A binder for this site on the serine hydroxymethyltransferase-like domain-containing protein faces two kinds of chemistry. The target's helices offer greasy methionine, alanine and phenylalanine side chains, while the neighboring loops and strands mix hydrophobic groups with charged and polar ones, which are costly to bury without a partner.

The target sequence: MLQGGPHNVQIAALATQLMEVKTPEFAEYMKQVVANCRALAKVLIDAGEKLITDGTDNHLLMWDVRPHKLTGSKVEKLLEYANITVNKNSVVGDKSALTPGGIRIGTPALTTRGFNETEFEQIGHFLIRSIKIAVRVQEATGKKLVDFEKALKDDEEVKQLHDDVKALAVQFSIPGN

The starting design, a 77-residue minibinder: SADMVEFKRLLALFLKAADEQDLSFQQYDPEDPESLKRVKRAVAETRRQYHRLMAQPDKMARHAAEAARRLGIHHHH

In silico complex, binder last:
């Protein structure tokens, strides 16, 4: 028996909540989840990024960062410093599973919070920027994750990405005073 | 109802496929070609189950509208 990630739990919880009386609302939510994943995948593919999942008609995609000679751990750490996955206003799904070859990205969590294709296209552009920064930082720091992470702390491009991510996220988190 | 029972069954199948897909991502090893095959198979199965699941709400809506028309109950204006 297999355990799912947080993305599947969010789908299951919402489906349970809606199933008895609100099947059309669940269908609309799931269509939006897939539309958002499609929009994110298109931005990445158009930029030349590799998706293991092919990125269509699914609520999850797996981004393969090996063509850049990066690990999932390095990219996830950079994204964390850019406020994408560890902030409660994160613009990337609940959690990324660390794998040697990739980053797992789901769309249910932010879709529930009102993000649509426009916002997920911006997230795609943030991810593309993150790869360019990661390649530059890795060239300066070599193979070790600890050296890579240390360089991220004061990196000016990481700080600018963080600020741009925050500017997007606050547009959708206003009710939370 | 029979339509709601079928929707619940398809939902369970989709969620099972999605869980297996998530596990295949967690277990992916780029140096093991069998792990990539498992990922691609799980993704394809999740896609298939999504389409089967999403056909049910549209079918139920169309069935209700057709039944209303056969009974002469207004509705399409």
């Amino acid at each position: 028996m297999l355990q799912g990630g947080p993305h599947n739990v969010q789908i299951a919880a919402l489906a349970t909540q809606l199933m008895e009386v609100k099947t059309p609302e669940f269908a609309e939510y799931m269509k939006q989840v897939v539309a958002n994943c499609r929009a994110l995948a298109k931005v990445l593919i158009d930029a030349g990024e590799k998706l293991i999942t092919d990125g269509t008609d699914n609520h999850l995609l797996m981004w393969d960062v090996r063509p850049h000679k990066l690990t999932g751990s390095k990219v996830e750490k950079l994204l964390e410093y850019a406020n994408i996955t560890v902030n409660k206003n994160s613009v990337v799904g609940d959690k990324s599973a660390l794998t040697p070859g990739g980053i797992r990205i789901g769309t249910p969590a932010l879709t529930t919070r009102g993000f649509n294709e426009t916002e997920f296209e911006q997230i795609g552009h943030f991810l593309i920027r993150s790869i360019k920064i990661a390649v530059r930082v890795q060239e300066a720091t070599g193979k070790k994750l600890v050296d890579f992470e240390k360089a991220l702390k004061d990196d000016e491009e990481v700080k600018q990405l963080h600020d741009d991510v925050k500017a997007l996220a606050v547009q959708f988190s206003i009710p939370g005073n | 109802s029979a339509d709601m029972v079928e929707f619940k069954r398809l939902l369970a199948l989709f969620l099972k496929a999605a869980d297996e897909q998530d596990l295949s991502f967690q277990q992916y090893d780029p140096e093991d070609p069998e792990s990539l095959k498992r990922v691609k198979r799980a993704v394809a199965e999740t896609r298939r189950q999504y389409h089967r699941l999403m056909a049910q709400p549209d079918k139920m809506a169309r069935h209700a509208a057709e039944a209303a028309r056969r009974l002469g109950i207004h509705h399409h204006h």

All structures and binding outcomes here are computed predictions, not laboratory measurements.

The binder meets the target with two helices and the loop between them. Each variant is built on, and compared with, the best design so far, called the parent sequence.

## Variant 1

So here's the deal with Q21Y, R47K and A64R: the variant is predicted to bind worse. In the parent, Gln21 on helix 1 hydrogen-bonds to target Asn58, Arg47 on helix 2 forms a salt bridge with target Asp57, and Ala64 makes no lasting contact. The variant has no reliable placement, so the cause is unclear.

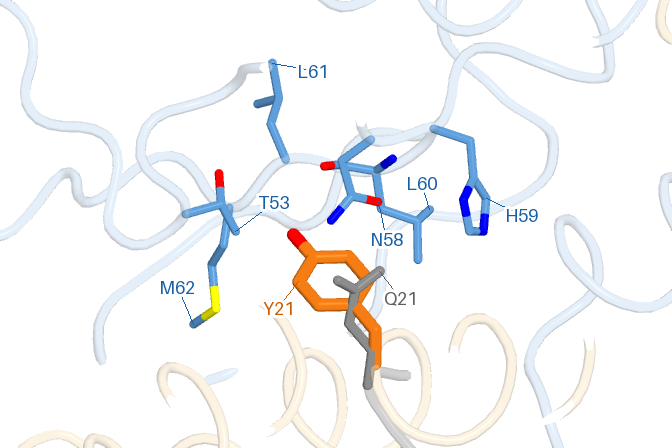
Q21Y overlaid on the parent's pose near target Asn58 and Leu60, with the old side chain gray, the new one orange and target residues blue. Here and below, any dashes link polar atoms that lie close in one sampled model; the text follows the consensus of the predictions, so the two can differ.

## Variant 2

It seems that F14N and H51K are unfavorable to predicted binding. They remove a helix 1 ring that rests on target Met30 and a helix 2 histidine that hydrogen-bonds to target Asp57. Either loss could matter, but the new contacts are uncertain.

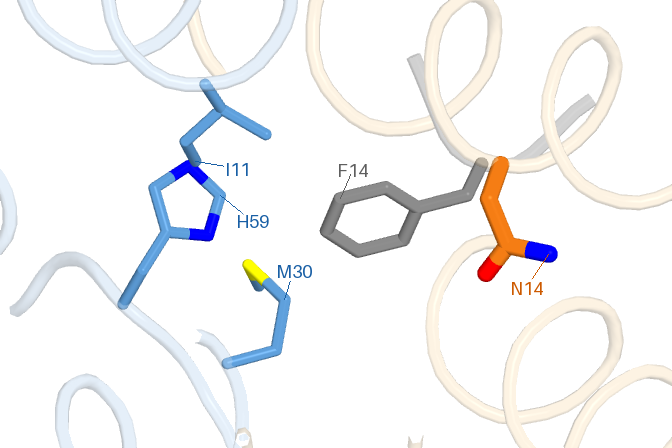
F14N overlaid on the parent's pose, near target Ile11, Met30 and His59.

## Variant 3

The binder with F14Y, Q21Y and V43S is expected to bind far more avidly than the parent sequence. Its Tyr14 keeps target Met30 and adds Ile11. Binder Tyr21 trades glutamine's hydrogen bond for packing against target Asn58 and Leu60, plus a hydrogen bond to the Leu60 backbone. On helix 2, Ser43 gives up valine's contact with target Thr53 and hydrogen-bonds to Asn58.

A ring and a small hydroxyl plausibly suit this partly polar patch, though no substitution can be credited alone. Q21Y also appeared in variant 1, so its company evidently matters. All three are carried forward.

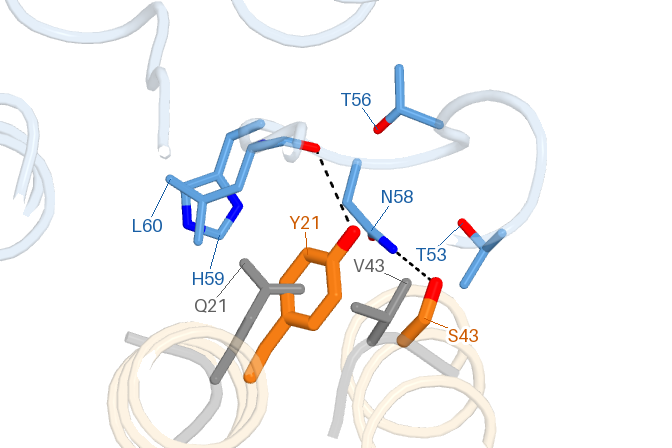
Q21Y and V43S beside target Thr53, Asn58 and Leu60.

## Variant 4

Within the binder, K8E and F25N decrease predicted affinity. On helix 1, Glu8 loses lysine's contact with target Met19. Binder Phe25 touches target Ile52, Leu60, Leu61, Met62 and Arg104, whereas asparagine keeps only Met62. Thinner packing at either position may be responsible.

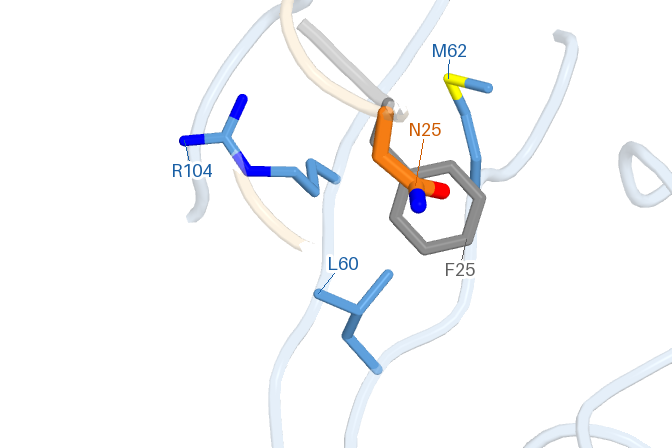
F25N near target Leu60, Met62 and Arg104, with the parent overlaid on the new pose.

## Variant 5

With L11F and L53Q, the prediction is much worse binding. On helix 1, Leu11 nestles against target Ala15, Met19 and Phe26, while Leu53 on helix 2 only grazes Phe26. A bulkier ring at 11 might crowd that patch, but no dependable pose emerges to confirm it.

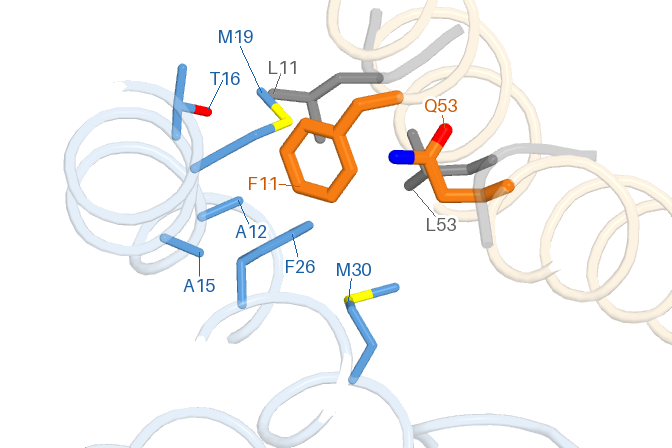
L11F and L53Q near target Ala15, Met19 and Phe26.

## Variant 6

Placed in the parent sequence, A18H and Y28F appear highly unfavorable to computed binding. Binder Ala18 brushes target Asn8 and His59, and Tyr28 in the binder's loop lies against target Ile52 and Met62. Histidine may lack room, or the lost hydroxyl may matter; the variant's placement is too uncertain to tell.

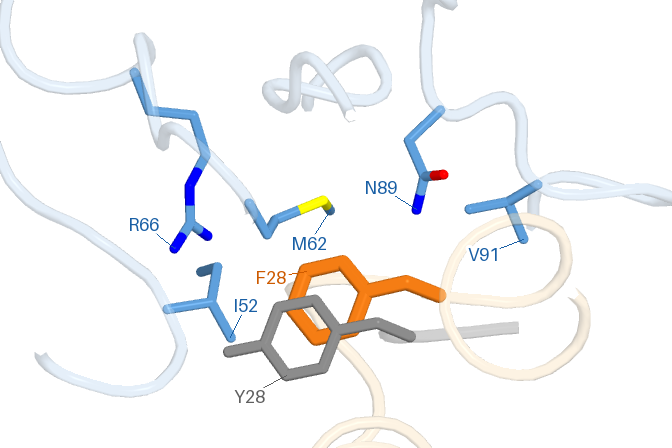
Y28F near target Ile52, Met62 and Arg66.

## Variant 7

The binder with M4W, R47M and P57R is expected to bind far less avidly. Its Trp4 loses methionine's contact with target Met19. Binder Met47 still touches target Asp57 and Asn58 but lacks arginine's hydrogen bonds, and binder Arg57 keeps target Ala27 while losing Thr23. The cost may be spread across both helices.

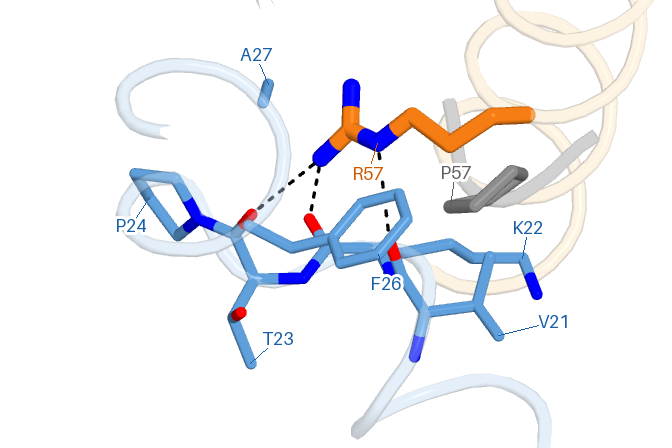
P57R near target Thr23 and Ala27, with the parent overlaid on the new pose.

## Variant 8

Together, Y21R, D22P and R47Q sharply decrease modelled affinity. They replace the ring against target Leu60, the acid paired with target Arg104 and the arginine beside target Asp57. Proline could also distort helix 1, though there is no trustworthy complex to inspect.

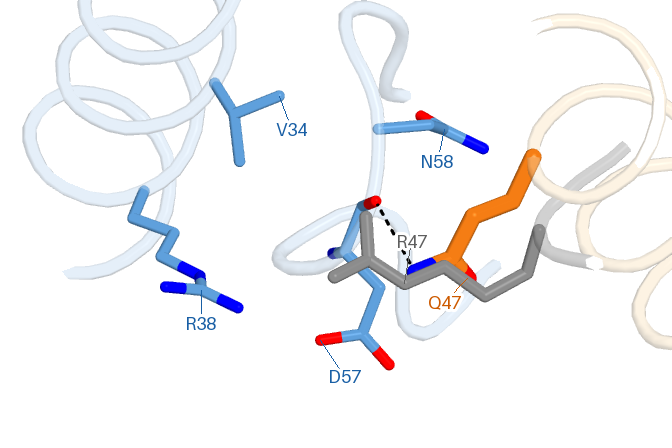
R47Q near target Arg38, Asp57 and Asn58.

## Variant 9

Here's the deal with F7S, D22E and Q26E: predicted binding is about the same. On helix 1, Glu22 preserves the salt bridge to target Arg104, and Glu26 turns a packing contact with that arginine into another. Binder Ser7, however, touches target Lys22 in place of Met19, Thr23 and Phe26. Gains and losses may cancel, and the parent sequence stays.

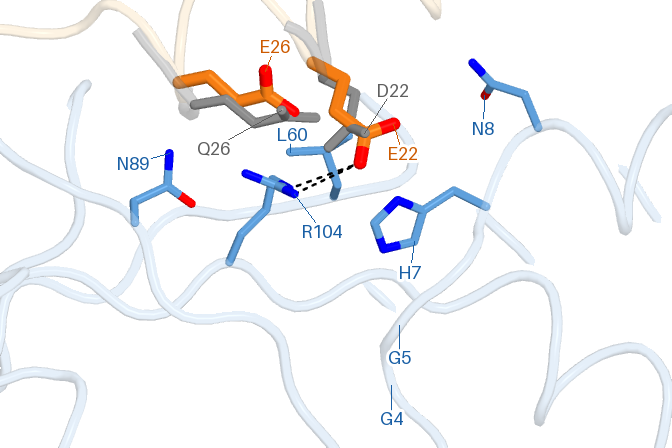
D22E and Q26E near target His7 and Arg104.

## Variant 10

It seems that D22N and F25D are very unfavorable to predicted binding. The first neutralizes the partner of target Arg104, and the second puts a charge where phenylalanine met target Ile52, Leu60 and Met62. Burying an acid there is probably costly, although the new geometry is unresolved.

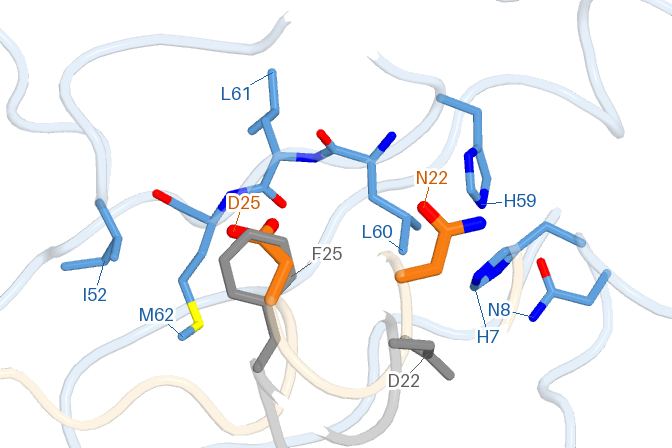
F25D and D22N overlaid on the parent's pose, near target Ile52, Leu60 and Met62.

## Variant 11

With Y21F and D22Y, the binder is expected to hold the target far less avidly. Its Phe21 lacks the hydroxyl that likely bonds to the backbone of target Leu60, and its bulky, neutral Tyr22 cannot form a salt bridge with target Arg104. No clear binding mode emerges to separate these effects.

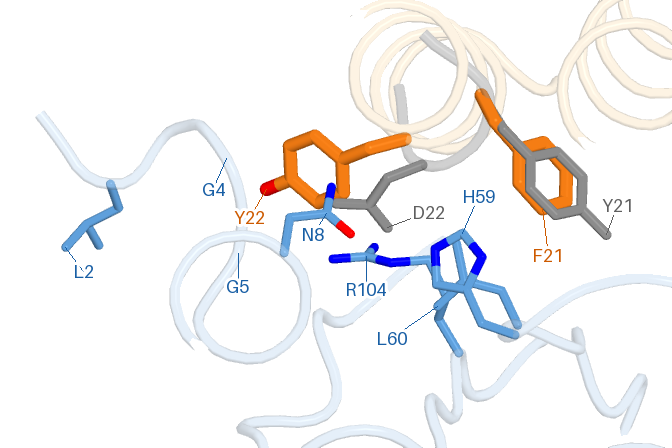
D22Y and Y21F overlaid on the parent's pose, near target Leu60 and Arg104.

## Variant 12

Within the binder, Q26R and T46N leave computed affinity essentially unchanged. Arg26 touches target Arg104 as glutamine did, but brings like charges together. On helix 2, Asn46 keeps threonine's contact with target Asn58 and adds a hydrogen bond, perhaps offsetting the repulsion. Neither substitution is kept.

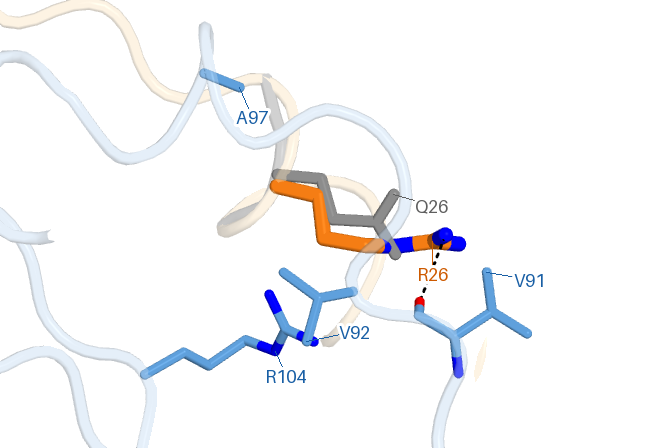
Q26R near target Val92 and Arg104, with the parent overlaid on the new pose.

## Variant 13

For D22M and R47L, the prediction is worse binding. Binder Met22 touches target Arg104 without aspartate's salt bridge, and binder Leu47 rests on target Asp57 without arginine's hydrogen bond to its backbone. Greasy contact looks like a poor replacement for polar pairing here.

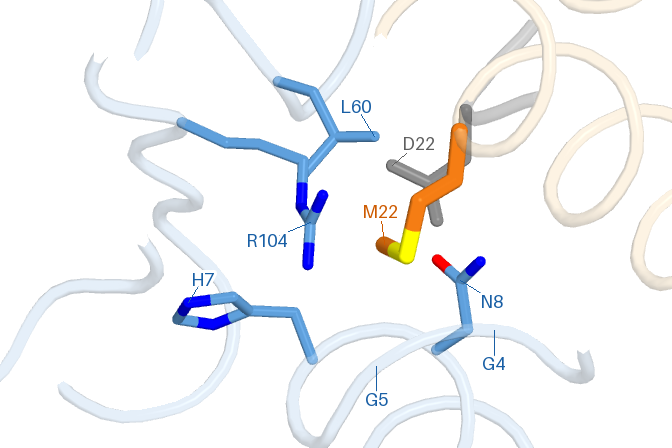
D22M near target Leu60 and Arg104.

## Variant 14

In the parent sequence, Y14F, S43D and M54F look strongly unfavorable to modelled binding. They undo the tyrosine beside target Ile11 and Met30, put an acid where serine bonds to target Asn58, and swap a flexible methionine for a rigid ring against target Ala27, Met30 and Lys31. With no credible pose, the blame cannot be divided.

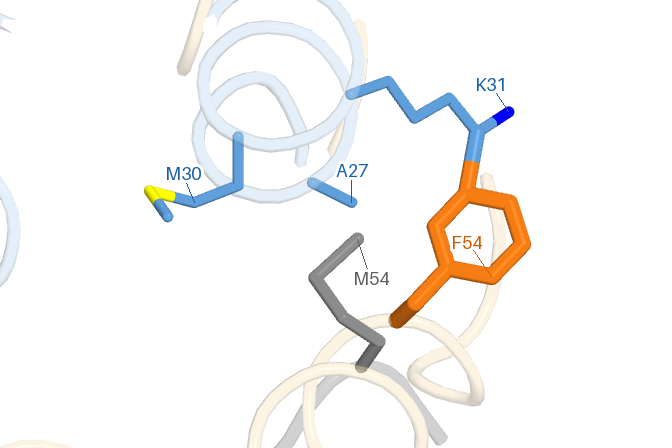
M54F near target Ala27, Met30 and Lys31.

## Variant 15

The binder with F25L and L36V is predicted to bind less avidly. Its Leu25 retains target Leu60, Met62 and Arg104 but no longer reaches Ile52 or Leu61. On helix 2, Val36 loses leucine's faint touch on target Ile52 and Thr53. Both side chains shrink without finding new partners, which may explain the decline.

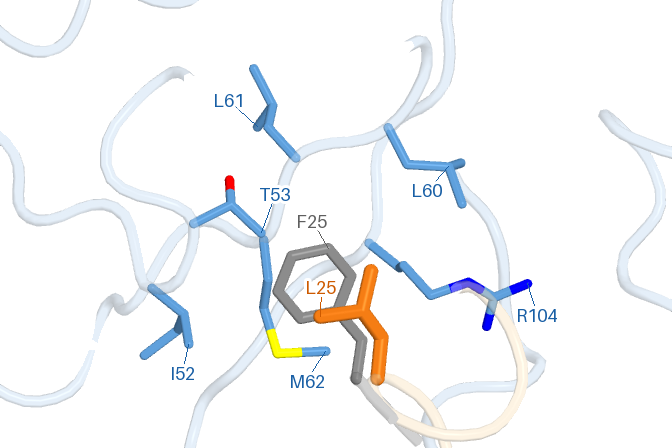
F25L among target Ile52, Leu60, Leu61 and Met62.

## Variant 16

Within the binder, R47K and P57L increase predicted affinity. Its Arg47 sat close to the like charge of target Arg38; lysine sheds that encounter and exchanges a hydrogen bond to the backbone of target Asp57 for a salt bridge with its side chain. Binder Leu57 keeps proline's contacts with target Thr23 and Ala27, adds Phe26, and generally suits a helix better.

Either could supply the gain, and R47K was also part of the weaker variant 1, in different company. Both substitutions enter the parent sequence.

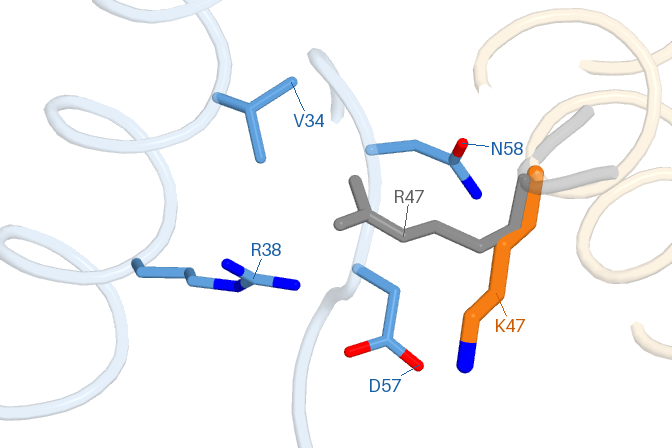
R47K near target Arg38, Asp57 and Asn58.

## Variant 17

So here's the deal with Y21L and M54K: the variant is predicted to bind far worse. Binder Leu21 keeps target Leu60 but loses Asn58, as does binder Thr46. Binder Lys54 loses methionine's contact with target Ala27 and brings a positive charge beside target Lys31. Looser packing and repulsion may both contribute.

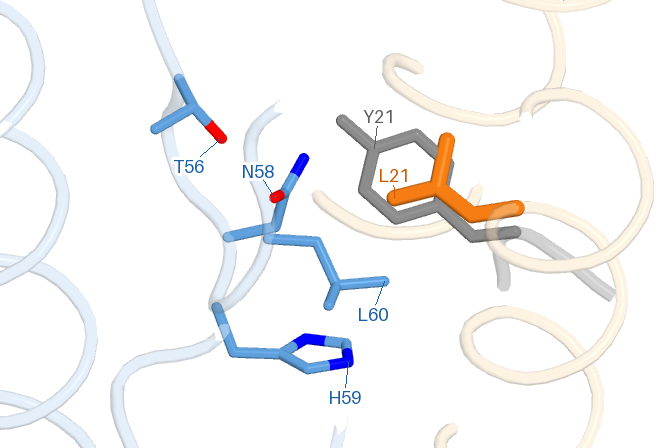
Y21L near target Asn58, His59 and Leu60.

## Variant 18

It seems that F7A and F25T, placed in the parent sequence, are favorable to predicted binding. Binder Ala7 keeps target Met19 but gives up Phe26. Binder Thr25 loses target Ile52 and Leu61, retains Leu60, Met62 and Arg104, and gains a backbone hydrogen bond with Thr99.

The pose also shifts. Binder Lys8 now touches target Thr16 and forms a salt bridge with Glu20, while binder Asp22 loses its bridge to target Arg104 and binder Leu57 leaves target Thr23 and Phe26. Removing the rings may let helix 1 settle differently, though neither substitution is tested alone. Both are kept.

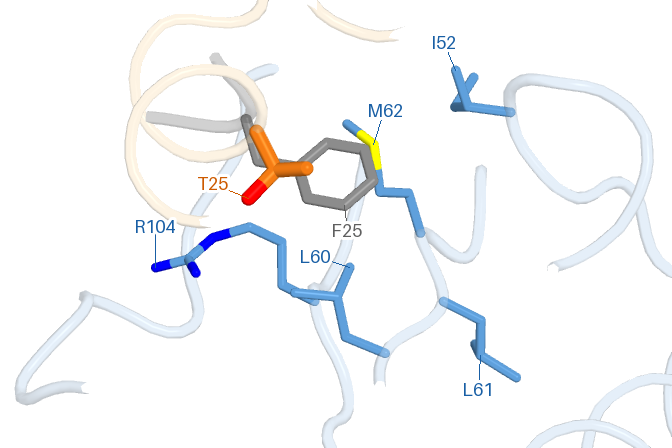
F25T near target Leu60, Met62 and Arg104.

## What this target wants

The best design is variant 18, which carries F7A, F14Y, Q21Y, F25T, V43S, R47K and P57L. It is predicted to bind far better than the starting design, with a confidently modelled interface.

Its sequence: SADMVEAKRLLALYLKAADEYDLSTQQYDPEDPESLKRVKRASAETKRQYHRLMAQLDKMARHAAEAARRLGIHHHH

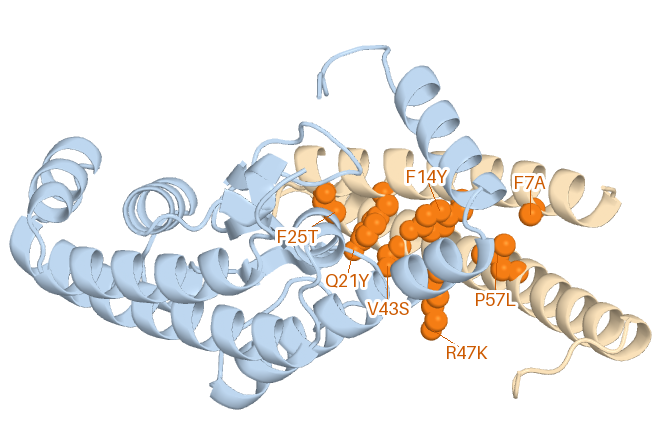
The final complex, with the target pale blue, the binder pale orange and side chains changed from the start as orange spheres.

Against the target's helices, the predictions favor hydrophobic coverage: binder Leu11 and Leu57 around target Met19, and binder Tyr14, Tyr50 and Met54 around target Met30. At the edge, binder Lys8 pairs with target Glu20.

Around target Asp57, Asn58 and Leu60, they favor a binder with tyrosine at 21, a small hydrogen-bonding serine at 43 and lysine at 47. Binder Tyr28 and position 25 cover target Met62. Size alone is no guide at 25, since threonine succeeds alongside Ala7, while variants with leucine, asparagine or aspartate fall behind. An acid is the safest choice at binder position 22, even though the final pose has it hydrogen-bonding to target His59 rather than pairing with Arg104.

The predictions discourage greasy replacements at binder positions 22 and 47, phenylalanine at 11 or 54, and a positive charge facing target Lys31. Because every variant combines substitutions, these preferences are inferences, most dependable in the combinations where they appear.